Mutations in a minibinder against a DinB-like protein

The target was a DinB-like domain-containing protein from Chloroflexota, and the sequence used may be just one domain of it. Its site combined helical surfaces and a neighboring loop, with hydrophobic side chains bordered by charged ones.

Target sequence: MARVASHPAPGVRAGQPQLRGGHGMTNPQAEEFERIRGYLQQQAAEKTIAELFERVKEGMGELIESARSVPAAVIASNPPGDDWSPMDCLKHAVQSNLQVAQDVLHVALSGDRSGEPEPELPADRETLIAAQEASLESLWAHVSEADPQSNLQVTWPHPFFGELNWREWLIFLRIHAKDHARQLNAMREALGG

Starting binder, 94 residues: SIIRGMSPASRRALRQVLRLLREIVREVLEAMAADDEEFDDEDDEIFKFMFMLGAALRARAPPWLVRLLGDENFAAAFSEALSNPEEKAEVLSE

Predicted structure:
């Protein structure tokens, strides 16, 4: 019964020193996550819905391309020292993306999160890819008709980045997709393929 | 404050995540600085950081701690601690 706290989206200004190149003078994890949150806020504020979606679509395209690049013979095999196979990675990425997309869609249109749990999908590459593509198409079809400024006061927490509104969560999907695309590529290389 | 409403067990879990996360983030940032990788896209650096962070958490954190980060109530408390980390670290380090 978790409730996303209704949180006005005040500008959190990045005024803290960069932590690259060494140990920070304070709490480096907080400073780095605040910098990334500032990036998400800036992208969400500066870009139109169409621009944001194009960036998300590009990231999802990378995820799908990486998923297709893994040879079928090894897609269910764990790379040495890894608890996950490429199939596990793709399944997680798609299921998580779908859950976030449902919340983004519902908040943009109604101001309320979907309330649906993360979907459970079969461990099947073509089924997972088809689900990701369908989710993206549905998200665009509905969000492109929404008021781009609607319900921005509604936020819900990311563990590292804090309270994000639906536009910030939308651009986060790009980062999430590219992250798992990179992971799939690394798994493919480790598996010889 | 969400942290003030937490059980002692939940506060202990929060302390474990915060301490571990501080170590991991420092190491990831040092590794990225030494790597000198060029990034083609504005957010490529961010996704590399998030990828390395996730991998390190899977390798070093107990699975129950990683699962707690997915719990929305714990995530909110964790986010609160990150917003004022010095004060929260002092309170939680007892």
């Amino acid at each position: 019964m978790a409730r996303v706290a209704s949180h006005p989206a005040p500008g959190v200004r990045a005024g803290q020193p960069q932590l690259r190149g060494g140990h920070g003078m304070t709490n480096p994890q907080a400073e780095e996550f605040e910098r990334i949150r500032g990036y998400l806020q800036q992208q969400a504020a500066e870009k139109t819905i169409a621009e944001l979606f194009e960036r998300v679509k590009e990231g999802m395209g990378e995820l799908i391309e990486s998923a297709r690049s893994v040879p079928a013979a090894v897609i269910a095999s764990n790379p040495p020292g890894d608890d996950w196979s490429p199939m596990d990675c793709l399944k997680h990425a798609v299921q998580s993306n779908l859950q976030v997309a449902q919340d983004v869609l519902h908040v943009a249109l109604s101001g309320d999160r979907s309330g649906e749990p993360e979907p459970e999908l079969p461990a099947d590459r073509e089924t997972l890819i088809a689900a990701q593509e369908a989710s993206l198409e549905s998200l665009w079809a509905h969000v492109s008709e929404a008021d781009p400024q609607s319900n921005l006061q509604v936020t819900w927490p990311h563990p590292f980045f804090g309270e994000l509104n639906w536009r910030e969560w939308l651009i986060f999907l790009r980062i999430h997709a590219k992250d798992h695309a990179r992971q799939l590529n690394a798994m493919r290389e480790a598996l010889g393929g | 404050s969400i942290i003030r409403g937490m059980s002692p067990a939940s506060r202990r879990a929060l302390r474990q995540v915060l301490r571990l996360l501080r170590e991991i983030v420092r190491e990831v940032l040092e590794a990225m600085a030494a790597d000198d990788e060029e990034f083609d896209d504005e957010d490529d650096e961010i996704f590399k950081f998030m990828f390395m962070l996730g991998a390190a958490l899977r390798a070093r954190a107990p699975p129950w701690l990683v699962r707690l980060l997915g719990d929305e109530n714990f995530a909110a408390a964790f986010s609160e601690a990150l917003s004022n980390p010095e004060e929260k670290a002092e309170v939680l380090s007892e």

All the structures and binding effects here were computed, and none was measured. Mutations were always in the binder, and each variant was built on and compared with the reference, meaning the best design up to that point.

1. Once S79→E was in the sequence, predicted affinity was lower. In binder helix 4, serine had grazed target H158, P159 and G162, whereas glutamate grazed only P159. The binder shifted, and its A75 and F78 lost their packing against target P159, suggesting that a longer, charged side chain fitted poorly beside this loop.

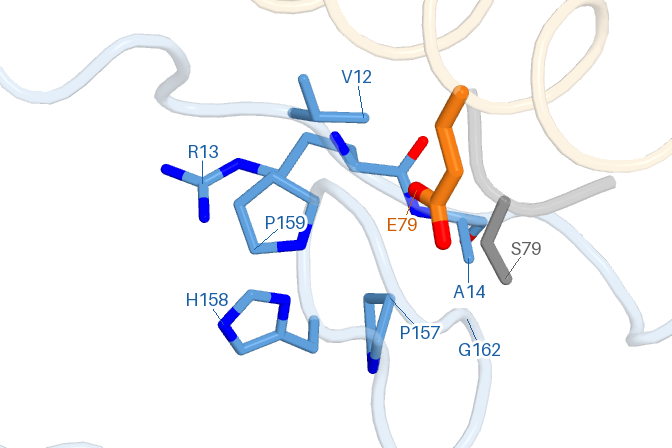
S79→E near target H158, P159 and G162, with the old side chain in gray, the new one in orange and target residues in blue. In every panel, a dashed line is a polar contact in that particular model; some don't hold up in repeat predictions, and the text doesn't count them.

2. The M50→Q + F51→Y variant was classed as affinity-reducing in the prediction. In helix 2, methionine had rested against target F160 and F161, while glutamine only brushed F161 and D179. Tyrosine kept phenylalanine's contacts with target R182 and Q183. Putting a polar amide beside aromatic rings was a plausible cost, though this pair alone could not establish that.

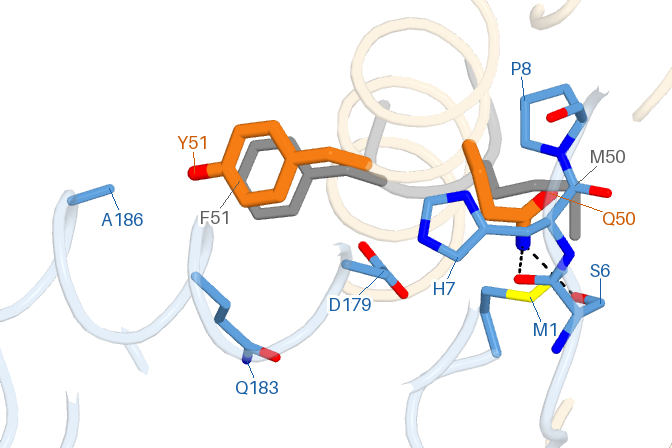
M50→Q + F51→Y, shown with target D179, Q183 and A186.

3. The computed result for R22→E was tighter binding, and this variant became the reference. The helix 1 residue made only glancing contact with target Q29 before and after, so local contacts did not explain the gain. The binder did settle differently, with its E42 forming a hydrogen bond to target Q43.

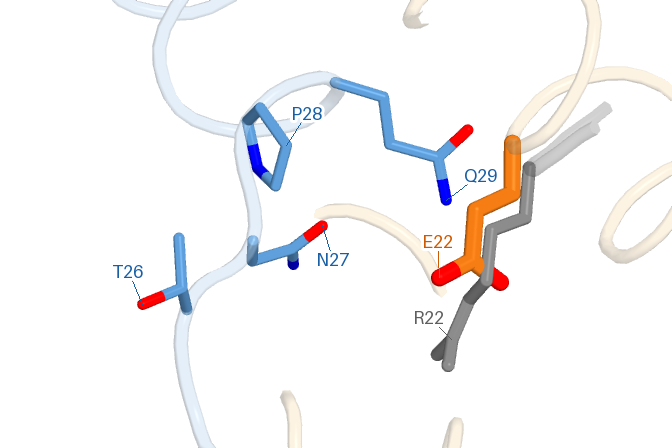
R22→E beside target N27, P28 and Q29.

4. Judged against the reference, the F51→Y variant's predicted hold was neither firmer nor looser, so it was not kept. Either ring lay against target R182 and Q183, and the added hydroxyl brought no evident benefit. This pointed to M50→Q as the likely liability in variant 2.

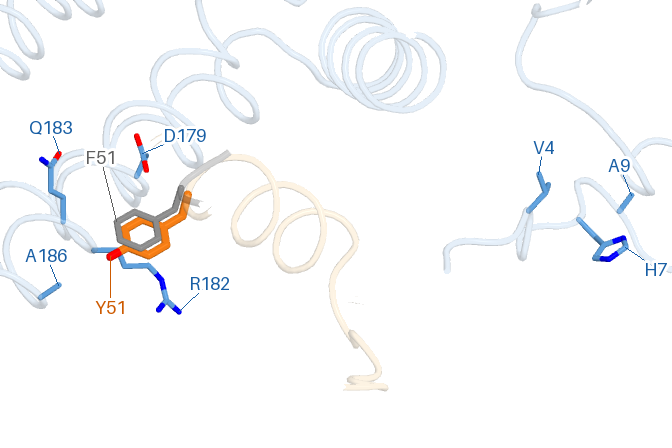
F51→Y beside target D179, R182, Q183 and A186.

5. E37→M + E72→Q left the modelled hold looser. Binder loop residue 37 lost a faint contact with target R13. In helix 4, E72 had formed a salt bridge with target R113 and leaned on P157, but neutral glutamine merely skimmed R113. Losing that charge pair may have mattered, although neither mutation was tried alone.

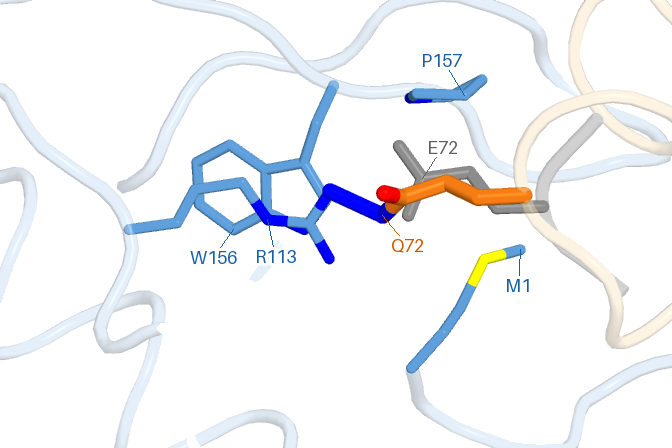
E72→Q with target R113, W156 and P157.

6. Predicted affinity after E45→I + A75→Q stood far below that of the reference. In helix 2, isoleucine packed against target A14, where glutamate had brushed V12 and R13. In helix 4, glutamine kept alanine's contact with target P159. The binder moved, gaining a hydrogen bond to the backbone of target H158 but losing some packing on F33 and P157. Crowding at binder position 75 was one possible cause, inseparable here from the change at 45.

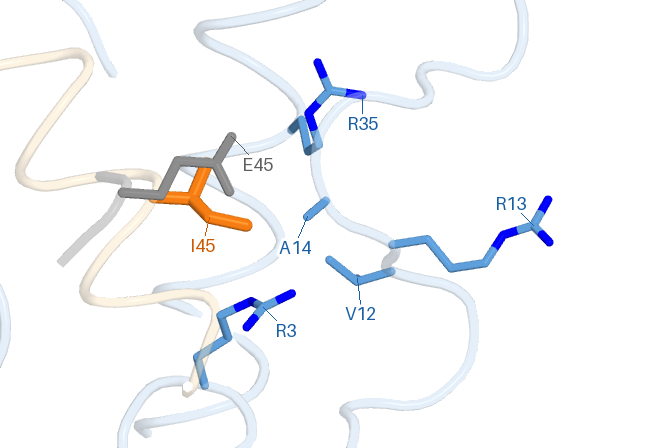
E45→I near target V12, R13, A14 and R35.

7. With F51→A in place, expected affinity was about unchanged, and the reference stayed. Alanine only grazed target D179 and R182, giving up the ring's packing against R182 and Q183. Those contacts apparently contributed little overall, since phenylalanine, tyrosine and alanine all fared alike.

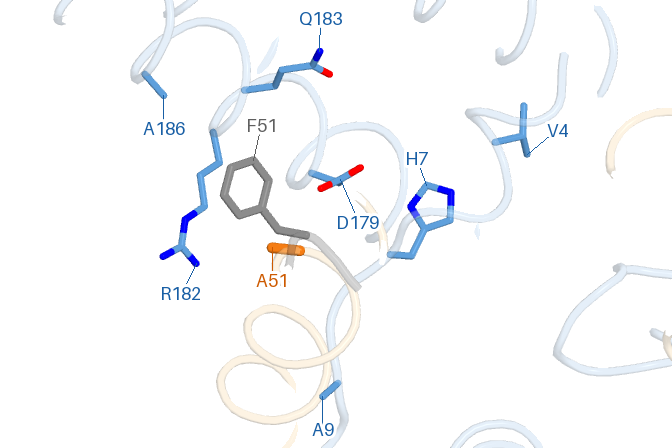
F51→A with target D179, R182 and Q183.

8. V66→R was classed as affinity-neutral in the prediction and was not carried forward. The helix 3 valine had no consistent target partner, while arginine reached target D83 to form a salt bridge. Peripheral charge pairs often barely repay the cost of shedding water and ordering a flexible side chain, which may have applied here.

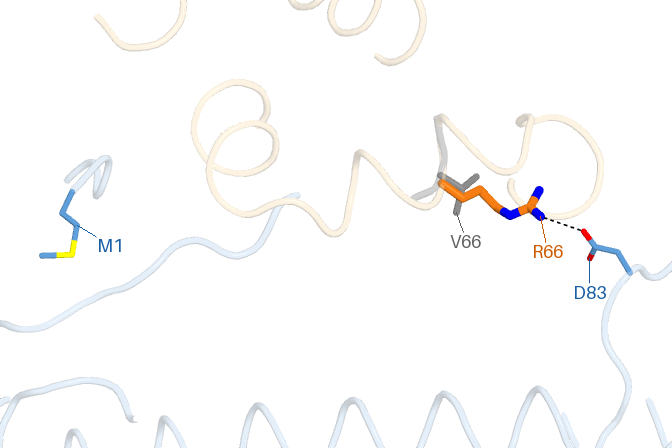
V66→R with target M1 and D83.

9. For F49→A, the calculation gave much weaker binding. The helix 2 ring had spanned target E32, F33 and I36, and alanine retained only E32. The binder repositioned and made new contacts, including a salt bridge from its R58 to target D179, but these apparently could not replace the hydrophobic cover over target F33 and I36.

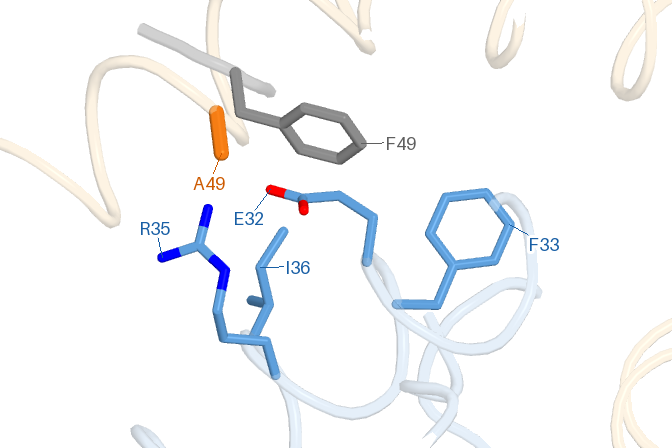
F49→A beside target E32, F33, R35 and I36.

10. Compared with the reference, the I46→L + L53→M variant had a looser predicted hold. Both helix 2 positions kept their target partners: I36, Y39 and I175 for position 46, and F33 and F160 for 53. The binder shifted and lost its hydrogen bond to target Q43, but the contacts offered no clear explanation. Side-chain shape may have mattered at either position.

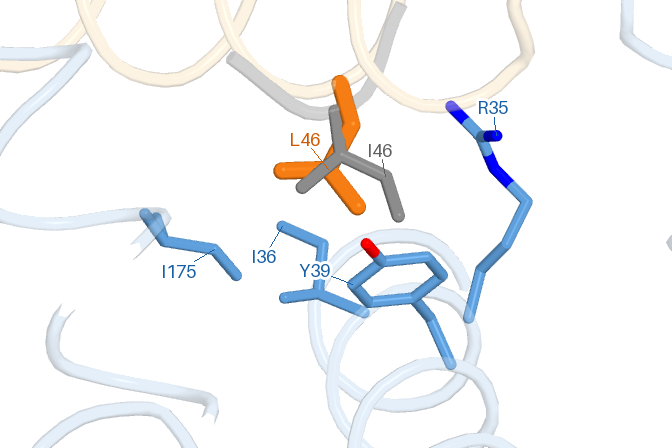
I46→L among target I36, Y39 and I175.

11. M32→I left the computed hold about as it was, and the reference stood. Methionine in helix 1 had just reached target R13, while isoleucine made no lasting contact. Binder E42 traded its hydrogen bond with target Q43 for a salt bridge with R35, and binder D41 lost its bridge to target R174, suggesting that these polar contacts could rearrange cheaply.

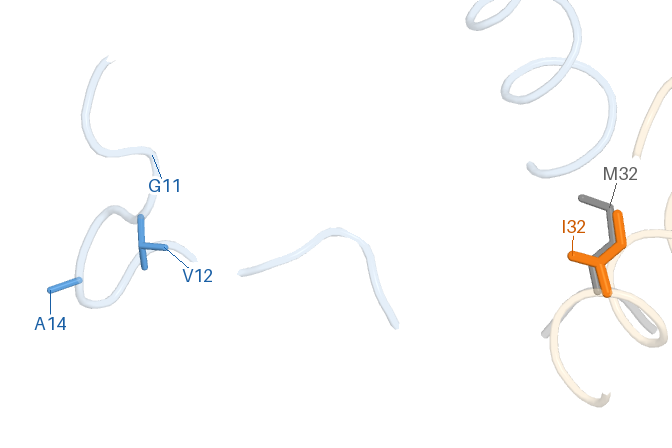
M32→I near target G11, V12 and A14.

12. Modelled affinity after F49→I + E72→Q fell far below the reference's. Isoleucine only skimmed target E32, R35 and I36 and no longer met F33. Glutamine made a hydrogen bond to target R113 in place of the salt bridge. The effects were not separated, but together with variant 9, the result suggested that a smaller hydrophobic group could not stand in for binder F49.

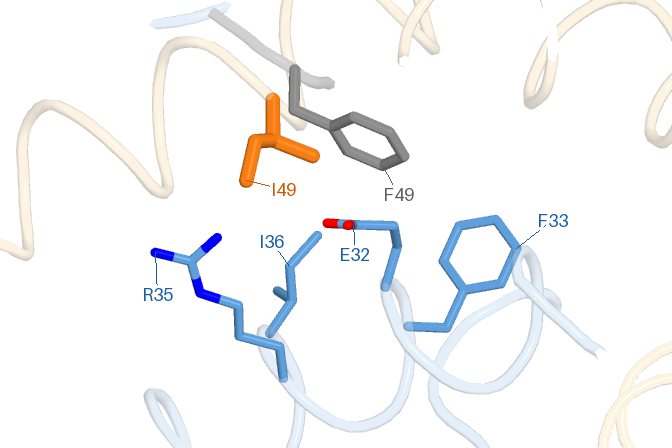
F49→I beside target E32, F33, R35 and I36.

13. Once A33→V was introduced, predicted affinity was essentially the same, so alanine stayed. This helix 1 position exchanged a marginal contact with target R13 for an equally marginal one with L19. The extra methyl groups presumably found little surface to bury.

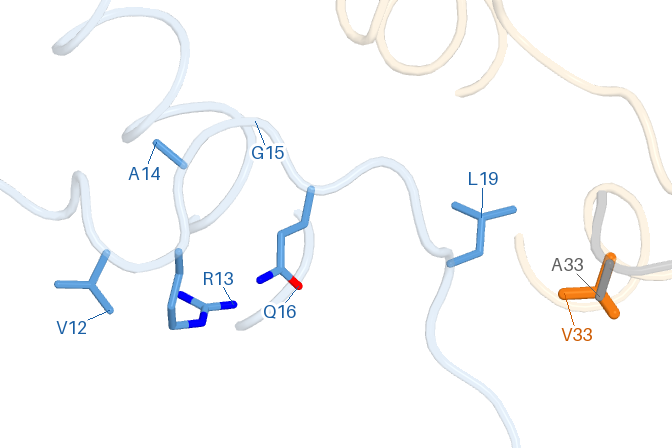
A33→V near target R13, A14 and L19.

14. F47→A was classed as affinity-enhancing in the prediction and joined R22→E in the reference. The helix 2 phenylalanine had pressed against target R174, I175 and K178, whereas alanine sat against I175, K178 and D179. As the binder shifted, its E37 and E42 formed salt bridges with target R182 and R35, respectively, and its D43 packed against target I175. Removing a bulky ring from this largely charged surface may have let the surrounding residues seat better.

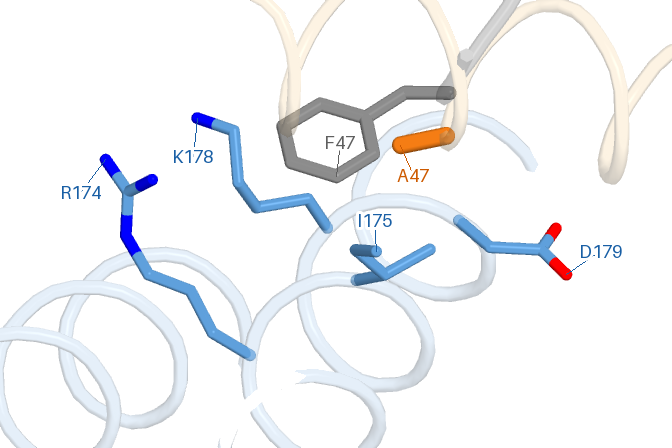
F47→A facing target R174, I175, K178 and D179.

15. Computed binding for F78→V + S83→R was tighter, and both helix 4 mutations entered the reference. Valine preserved the packing against target P159 and F160. Serine had lacked a stable partner, while arginine paired with target E34, despite lying near the positive R37. Binder L69 also reached target F160, and binder S79 swapped a hydrogen bond to target G162 for a backbone-to-backbone one with P159. The new charge pair, a closer fit to the loop, or both could have been responsible.

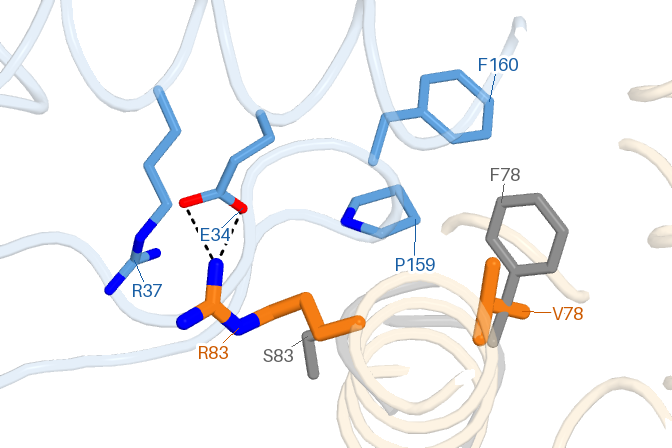
F78→V + S83→R with target E34, R37, P159 and F160.

16. Set against the reference, the E42→W variant's expected hold was neither firmer nor looser, and it was not adopted. At the start of helix 2, tryptophan kept the contact with target Y39 but gave up the salt bridge to R35. Either the bridge was worth little or the larger ring compensated.

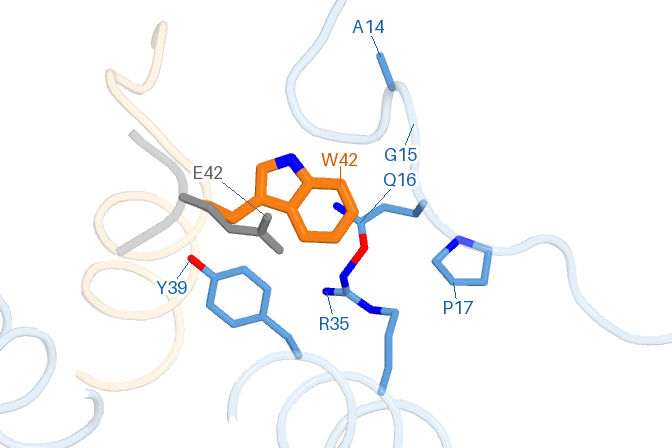
E42→W beside target R35 and Y39.

17. E37→W left the predicted hold much as it was, and the reference remained. The loop glutamate had paired with target R182, whereas tryptophan found no regular partner, and binder K48 now lay near that like-charged arginine. The bridge therefore seemed dispensable and was unlikely to be the sole explanation for variant 14.

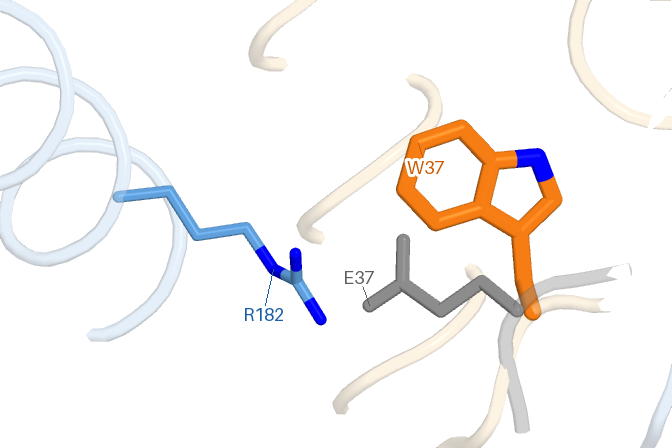
E37→W with target R182.

The best design overall was variant 15, which carried R22→E + F47→A + F78→V + S83→R. It was predicted to bind far better than the start, with a confidently modelled interface.

Final sequence: SIIRGMSPASRRALRQVLRLLEEIVREVLEAMAADDEEFDDEDDEIAKFMFMLGAALRARAPPWLVRLLGDENFAAAVSEALRNPEEKAEVLSE

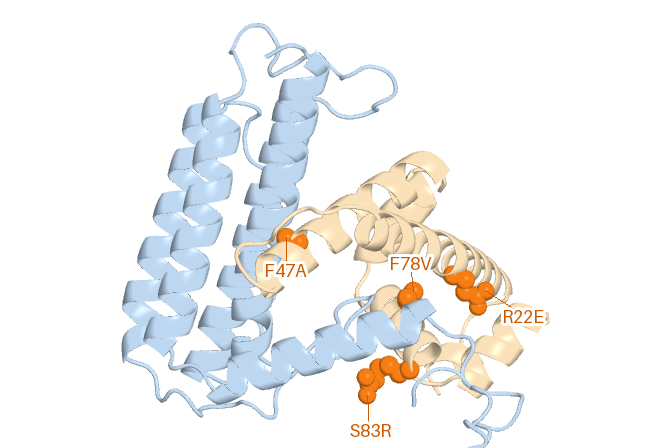
The final complex, with the target in pale blue, the binder in pale orange and the side chains that differ from the start as orange spheres.

Overall, the predictions favored a hydrophobic center supplied by binder helix 2. The clearest need was the aromatic F49 over target F33 and I36. Paired mutations also supported keeping methionine at 50 against target F160 and F161, along with isoleucine at 46 and leucine at 53. Position 47 did better with a small side chain, while 51 tolerated either size.

Around that center, they favored glutamate at binder position 22, valine at 78 together with arginine at 83, and probably an acid at 72 facing target R113. Binder D41, D43 and D44 complemented the target's basic patch of R55, R174, K178 and R182, though they were never varied. The predictions argued against shrinking binder F49, placing glutamate at 79 and, less certainly, making 50 polar or 75 bulky. Adding or removing a lone peripheral salt bridge at binder position 37, 42 or 66 made little predicted difference.